Side-chain mutations in a minibinder against an AraC/XylS-type helix-turn-helix domain

A binder at this site must meet a surface on which positively charged arginines lie among exposed aromatic rings and small polar groups. It has to accommodate both kinds of chemistry while holding its own helices together. The target is an HTH araC/xylS-type domain-containing protein from Roseateles, possibly a single domain of it, and the binder has 87 residues. All structures and outcomes here are computed predictions, not experimental measurements.

Target sequence: MEPALHHIDAHLGEPLRLEALAELCGLSVWRFATVFRQRMGLSPYRYVSERRARHAQDLLRQGVPPARAASEAGFYDQSHMNRRLKLLCGLTPSEARQPAPAR

Starting binder: QASLHNLAILKQPKKYLKDVKKMAKKGASEEDIANYTQNFIDFIEDNAAYADEDDDEDDDAEETAGSIAKILKLLKKILKRIKKKLQ

In silico complex, binder last:
């Protein structure tokens, strides 16, 4: 499963195909969803969506304009990114552009 | 633009049904079919621009979202039947 997780994080801004992820793990695409859920607790698509939202949040915090952050994080458009950020992270694009607090 | 995005999603159910029929014919386990189905449900729910927000007045987006809601209901019925067979 580790090769698929690494590939997802390295290629969030690109189309991610379930078949390619399964091939990295030596699994059929049909078996992959079961193994992924067993290891991760959620489906491959739900996981990718969560990771893309986090990546977009980081880009916004770096000052990347919202339309570009959506494209670079692999969202279809800015509205898609905004919806996923609100649902997954509880943030508006304006809130996401604020730097993370120092620890 | 929500309606164009939803229309692209609406093309996927035919591919999904073909895949599931092939899985069943080749003897794939009910668990694999259930999780493949759940992943497709999650894909539709995560990518549907209209499904979770209703503050828009776009009639085209509302019509395509109605079609997506029907597909989701059907897929969830299929998933429920598969899960009964696993128990």
């Amino acid at each position: 499963m580790e090769p698929a997780l690494h590939h997802i994080d390295a290629h969030l801004g690109e189309p991610l195909r379930l078949e390619a992820l399964a091939e990295l793990c030596g699994l059929s695409v049909w078996r992959f969803a079961t193994v992924f859920r067993q290891r991760m607790g959620l489906s491959p698509y739900r996981y990718v969506s969560e990771r893309r939202a986090r990546h977009a949040q980081d880009l916004l915090r770096q000052g990347v304009p919202p339309a570009r952050a959506a494209s670079e994080a692999g969202f279809y458009d800015q509205s898609h990114m905004n919806r996923r950020l609100k649902l997954l992270c509880g943030l508006t694009p304006s809130e996401a552009r604020q730097p993370a607090p120092a620890r | 633009q929500a309606s164009l995005h939803n229309l692209a999603i609406l093309k996927q159910p035919k591919k999904y049904l073909k895949d599931v029929k092939k899985m069943a014919k080749k003897g794939a386990s009910e668990e694999d079919i259930a999780n493949y189905t759940q992943n497709f449900i999650d894909f539709i729910e995560d990518n549907a621009a209209y499904a979770d927000e209703d503050d828009d007045e776009d009639d085209d987006a509302e019509e395509t979202a109605g079609s997506i809601a029907k597909i989701l209901k059907l897929l969830k019925k299929i998933l429920k039947r598969i899960k009964k067979k696993l128990q």

The binder's second helix runs along the target from Arg31 and Thr34, past Tyr45, to Arg83 and Arg84, while its first helix meets target Trp30 and Tyr76. Each candidate carries mutations in the binder and is compared with the baseline, the best design up to that point.

Mutating aspartate 46 to serine leaves the predicted stability of the complex about unchanged. The aspartate, in the second helix, forms salt bridges with target Arg46 and Arg84. Serine instead hydrogen-bonds to target Ser49 and, through the backbone, to His80, suggesting that the charge is replaceable. The baseline stays.

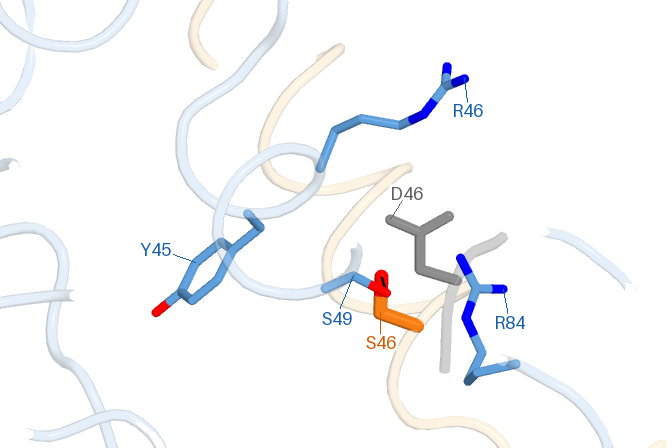
Aspartate 46 to serine near target Tyr45, Arg46, Ser49 and Arg84, with the old side chain gray, the new one orange and target residues blue. In every panel, a dashed line is a polar contact in that particular model; some don't hold up in repeat predictions, and the text doesn't count them.

The likely effect of glutamine 38 to leucine is that predicted binding gets neither stronger nor weaker. Glutamine has no lasting target contact, whereas leucine rests against target Arg37, and binder Asp46 gains hydrogen bonds to target Tyr45 and His80. These additions bring no evident benefit, and glutamine remains.

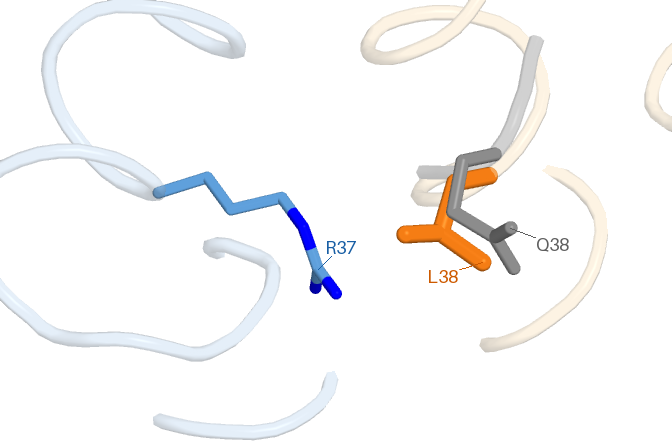
Glutamine 38 to leucine beside target Arg37.

A candidate combining alanine 28 to isoleucine, tyrosine 36 to phenylalanine and asparagine 39 to tyrosine is judged far worse in predicted binding. It cannot be placed reliably on the target and is discarded. In the baseline, Ala28 has no steady partner, Tyr36 touches target Leu18, and Asn39 lies against target Ser43, Pro44 and Tyr45, hydrogen-bonding to the Tyr45 backbone. This comparison alone cannot apportion the loss.

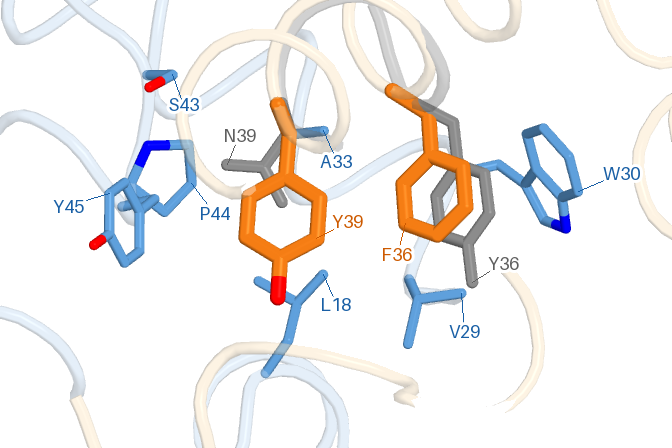
Asparagine 39 to tyrosine and tyrosine 36 to phenylalanine near target Leu18, Trp30, Pro44 and Tyr45.

Together, asparagine 35 to aspartate, aspartate 46 to glycine and asparagine 47 to glutamate are predicted to stabilize the complex. Asp35 keeps the hydrogen bond to target Thr34 and adds a salt bridge with Arg37, which binder Glu31 now also engages. Gly46 offers its backbone to target His80 and Arg83, and Glu47 hydrogen-bonds to target Tyr45 where asparagine scarcely reached the surface. Although the salt bridges to target Arg46 and Arg84 disappear, the set succeeds as a whole and becomes the baseline.

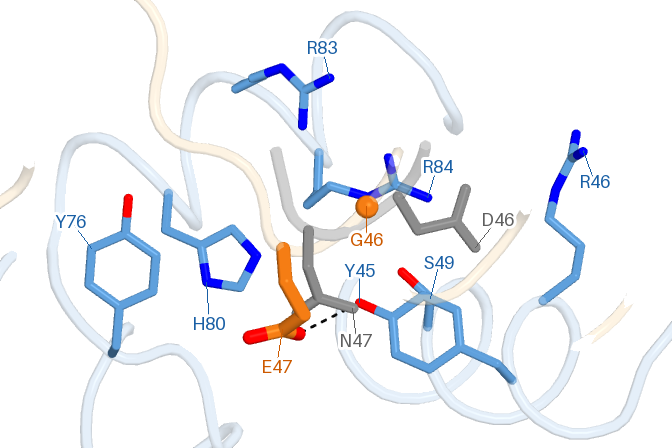
Aspartate 46 to glycine and asparagine 47 to glutamate near target Tyr45, Arg46, His80 and Arg83.

With methionine 23 to phenylalanine, glutamate 31 to valine and asparagine 39 to valine, predicted binding gets much weaker. No dependable bound arrangement emerges, and the baseline stands. The mutations alter a contact with target Trp30, remove a charge paired with target Arg37, and leave position 39 without a side chain able to hydrogen-bond. Any of these could contribute.

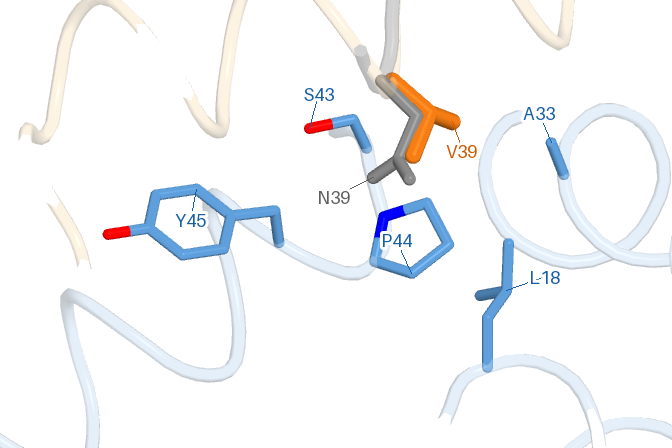
Asparagine 39 to valine, overlaid on the earlier design's pose, near target Ser43, Pro44 and Tyr45.

The glutamine 1 to serine variant is judged better than the baseline in predicted binding and replaces it. Neither residue at this chain terminus makes a persistent target contact, so the contacts do not explain the gain.

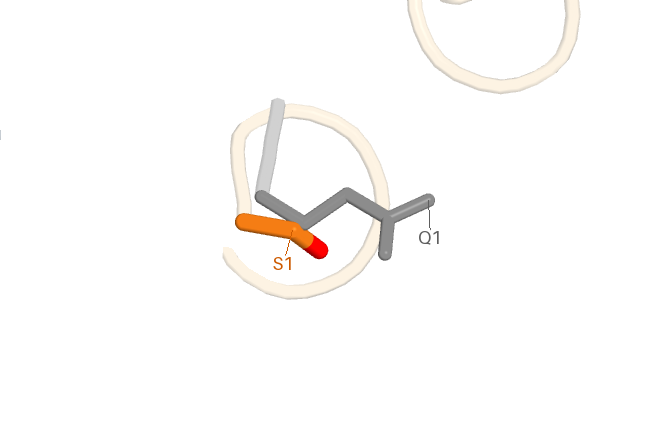
Glutamine 1 to serine, with no target residue near enough to draw.

Asparagine 39 to tyrosine, on its own, is predicted to destabilize the complex severely. The candidate has no trustworthy placement and is rejected. Asparagine fits against target Ser43 and Pro44 while bonding to the Tyr45 backbone, and a large ring probably cannot reproduce that short-range polar fit. This mutation could suffice to explain the earlier loss in which it took part.

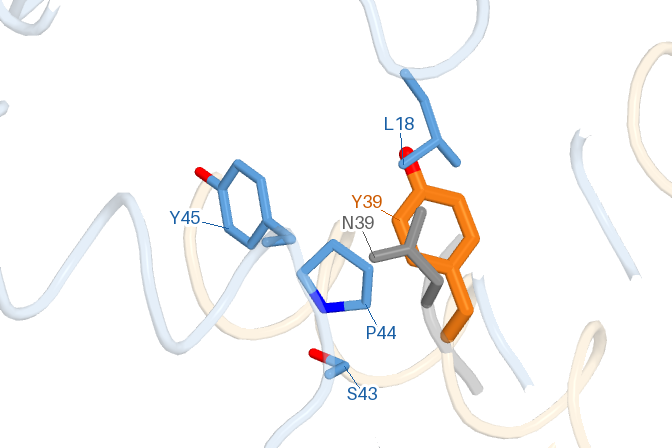
Asparagine 39 to tyrosine near target Leu18, Ser43, Pro44 and Tyr45.

The expected effect of phenylalanine 43 to tyrosine is binding of about the same strength. Both rings lean on target Tyr45, and the added hydroxyl finds no new partner there. Phenylalanine stays.

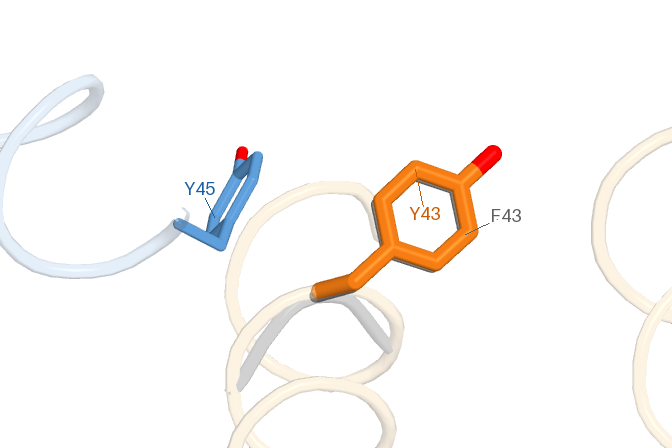
Phenylalanine 43 to tyrosine beside target Tyr45.

The candidate with aspartate 35 to glycine, tyrosine 36 to histidine and phenylalanine 43 to leucine rates far worse in predicted binding. It lacks a credible docked structure and is dropped. Glycine removes the carboxylate serving target Thr34 and Arg37 and may loosen the helix, while the other mutations change the side chains facing target Leu18 and Tyr45. Their separate effects are unresolved.

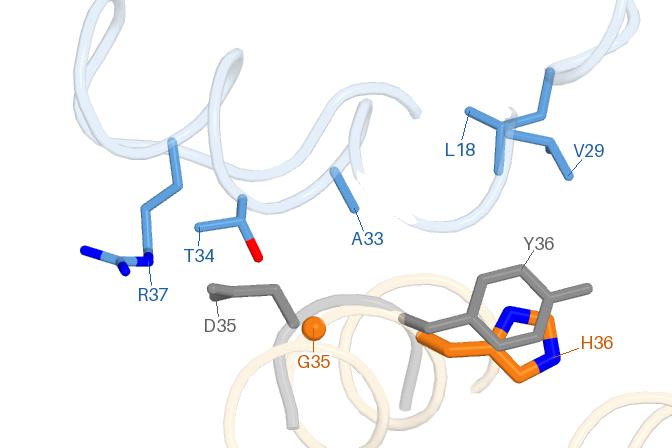
Aspartate 35 to glycine and tyrosine 36 to histidine, overlaid on the earlier design's pose, near target Leu18, Thr34 and Arg37.

Alanine 2 to lysine with alanine 28 to isoleucine stabilizes the modelled complex. Neither alanine holds a target contact. Lys2 lies along target Tyr76 and hydrogen-bonds to it through the backbone, as well as to Ser79, while Ile28 reaches from its loop to target Trp30. Binder Asp19 and Tyr36 also meet Trp30 as Lys26 withdraws, and Glu47 gains a salt bridge with target Arg52. The longer side chains plausibly extend the interface, and the pair enters the baseline.

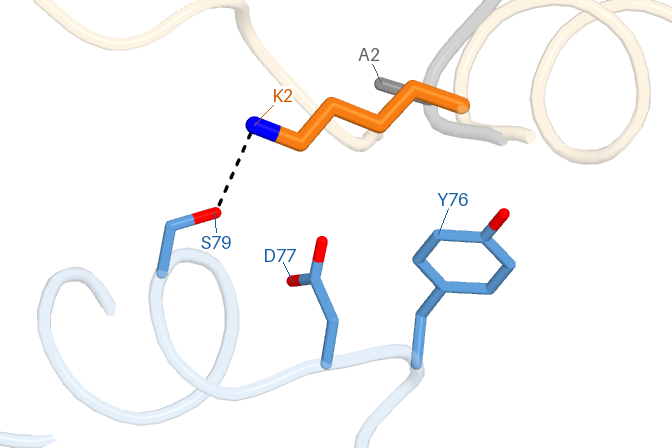
Alanine 2 to lysine near target Tyr76, Asp77 and Ser79.

Combining tyrosine 36 to phenylalanine, asparagine 39 to tyrosine and alanine 49 to valine makes predicted binding much weaker. Phe36 adds target Val29 to its neighbors, and Val49 settles against target Tyr76 and His80. Tyr39 touches target Leu18 and Tyr45 but lacks the hydrogen bond to the Tyr45 backbone. Added nonpolar contact apparently cannot replace the asparagine's fit, and the baseline is kept.

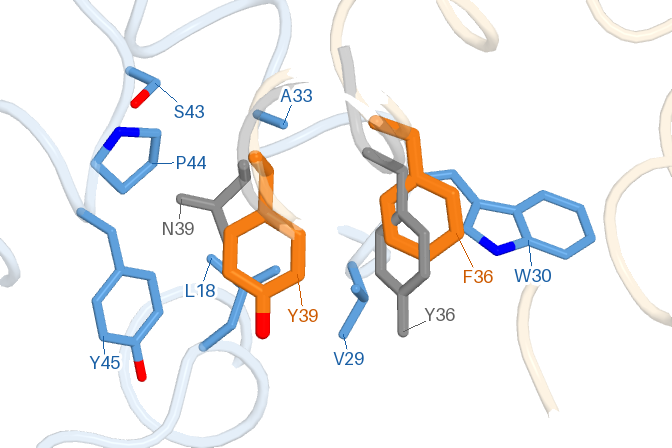
Asparagine 39 to tyrosine and tyrosine 36 to phenylalanine near target Leu18, Val29, Trp30 and Tyr45.

The tyrosine 16 to phenylalanine variant is judged worse in predicted binding. Neither ring contacts the target steadily, although binder Lys26 replaces Asp19 against target Trp30. The hydroxyl may help position the first helix, but the contacts give no clear cause. Tyrosine is retained.

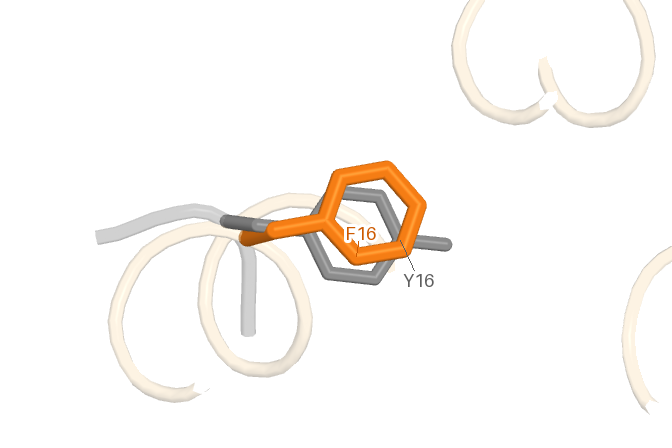
Tyrosine 16 to phenylalanine, with no target residue within drawing range.

Methionine 23 to alanine, tyrosine 36 to phenylalanine and alanine 49 to valine leave the modelled complex about as stable as before. Ala23 still touches target Trp30, now joined by binder Val20, Asp32 and Ile33, while binder Lys15 loses its salt bridge with target Glu19. Phe36 and Val49 make the same contacts as in their combination with Tyr39, which further implicates position 39 in that loss. The baseline does not change.

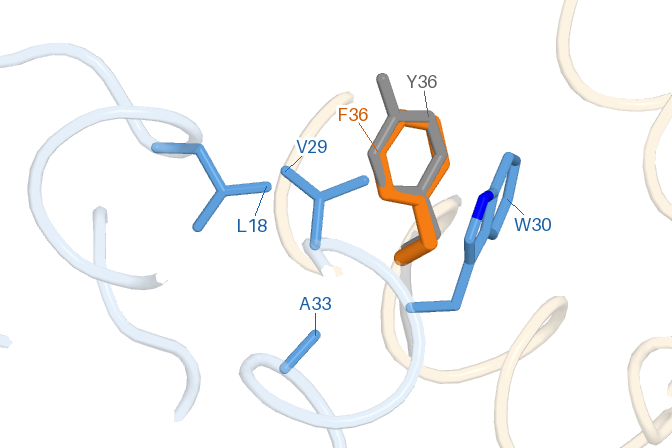
Tyrosine 36 to phenylalanine near target Leu18, Val29, Trp30 and Ala33.

With valine 20 to isoleucine and alanine 49 to valine, expected binding is neither stronger nor weaker. Position 20 stays clear of the target. Val49 rests on target Tyr76 and His80, where alanine only grazes Tyr76, but the extra contact yields no net gain here. Neither mutation is adopted.

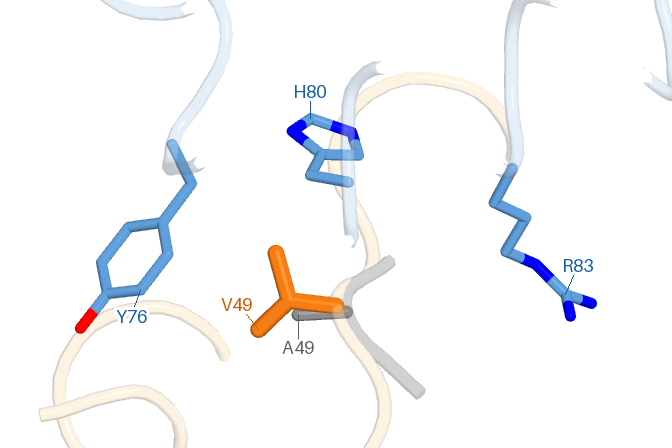
Alanine 49 to valine near target Tyr76, His80 and Arg83.

The asparagine 39 to arginine variant rates far worse in predicted binding, with no reliable position on the target. Arginine can donate hydrogen bonds, but it is probably too long to reach the target's Tyr45 backbone as asparagine does, and it brings positive charge to an arginine-rich surface. Asparagine stays.

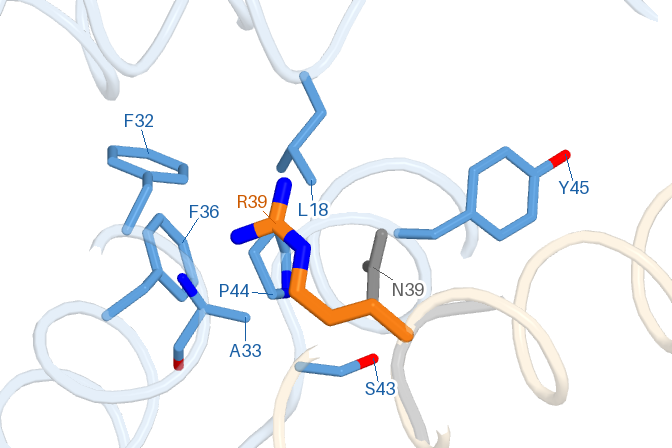
Asparagine 39 to arginine, overlaid on the earlier design's pose, near target Phe32, Phe36, Pro44 and Tyr45.

Serine 1 to glutamine, phenylalanine 43 to tyrosine and glutamate 47 to asparagine together destabilize the predicted complex. Position 1 keeps the backbone hydrogen bond it now makes to target Tyr76, and Tyr43 still meets target Tyr45. The shorter, neutral Asn47 loses the hydrogen bond to Tyr45 and the salt bridge with target Arg52. That is a plausible cause, but the reversal of the beneficial serine may also count. The candidate is set aside.

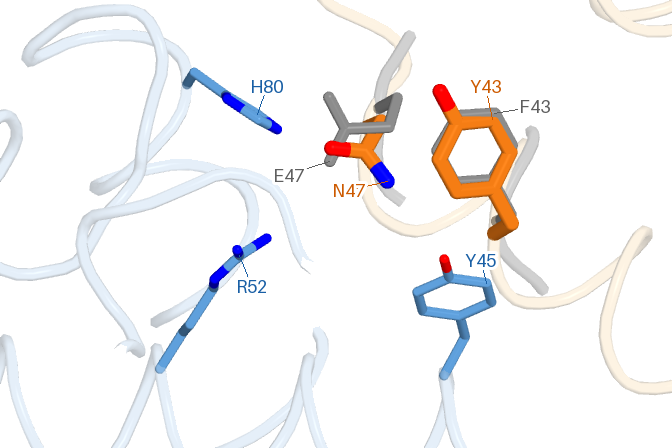
Glutamate 47 to asparagine and phenylalanine 43 to tyrosine near target Tyr45, Arg52 and His80.

The likely effect of lysine 26 to isoleucine is weaker predicted binding. Both residues only brush target Trp30, but binder Lys22 loses contact with that ring, and binder Asp55 approaches the like-charged target Asp77. The penalty may therefore be indirect, and lysine is kept.

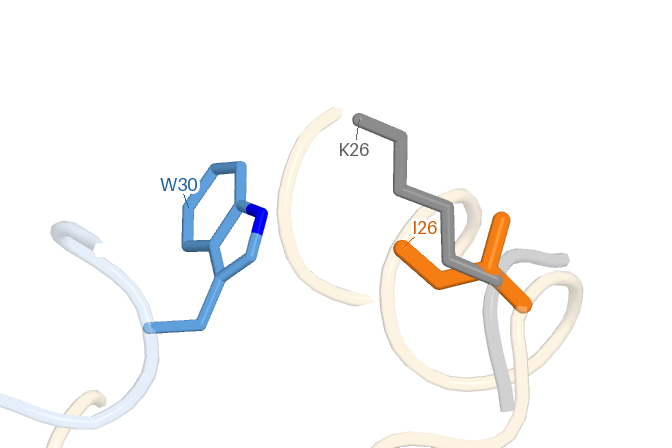
Lysine 26 to isoleucine beside target Trp30.

The candidate with phenylalanine 43 to leucine, alanine 49 to valine and alanine 61 to valine is judged better in predicted binding. Leucine preserves the contact with target Tyr45, Val49 again meets target Tyr76 and His80, and Val61 in the third helix has no steady target partner. Since Val49 made these contacts before without a gain, its companions may matter, though none is isolated. All three join the baseline.

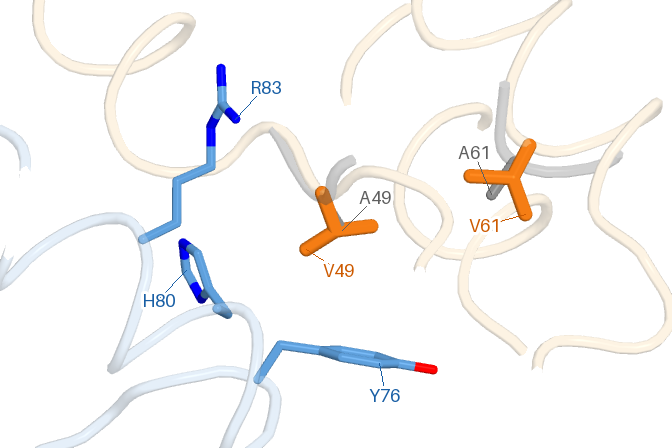
Alanine 49 to valine and alanine 61 to valine, shown with target Tyr76, His80 and Arg83.

Phenylalanine 40 to alanine is predicted to destabilize the complex greatly, leaving no convincing bound structure. The phenylalanine has no lasting target contact, so its ring probably supports the binder's own core next to Asn39. It is retained.

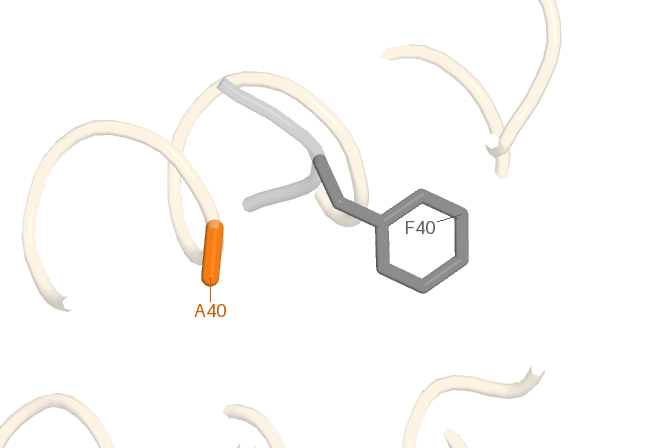
Phenylalanine 40 to alanine, with no target residue close enough to show.

The best design overall carries Ser1, Lys2, Ile28, Asp35, Leu43, Gly46, Glu47, Val49 and Val61. Its predicted binding is far better than that of the start, and its interface is modelled with confidence.

Final binder: SKSLHNLAILKQPKKYLKDVKKMAKKGISEEDIADYTQNFIDLIEGEAVYADEDDDEDDDVEETAGSIAKILKLLKKILKRIKKKLQ

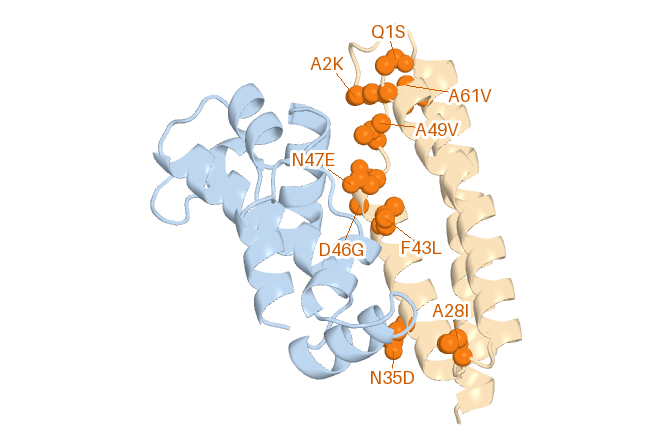
The final complex, with the target pale blue, the binder pale orange and side chains that differ from the start as orange spheres.

The predictions favor, most clearly, a compact amide at binder position 39, where asparagine bonds to the target's Tyr45 backbone. Around it they favor acidic side chains, with Asp32 facing target Arg31, Glu31 and Asp35 facing Arg37, and Glu47 reaching Tyr45 and Arg52. Position 46 can be small and neutral, using its backbone to engage target His80.

The target's aromatic residues are matched by nonpolar surface: binder Met23, Ile28 and Tyr36 around Trp30, leucine or a ring at position 43 against Tyr45, and Val49 against Tyr76 and His80. Binder Lys2 combines contact with target Tyr76, a hydrogen bond to Ser79 and a final salt bridge with Asp77. Many of these preferences rest on combined mutations. The predictions argue against tyrosine or arginine at position 39, and probably valine, and against giving up binder Tyr16, Lys26 or Phe40 merely because they make little contact with the target.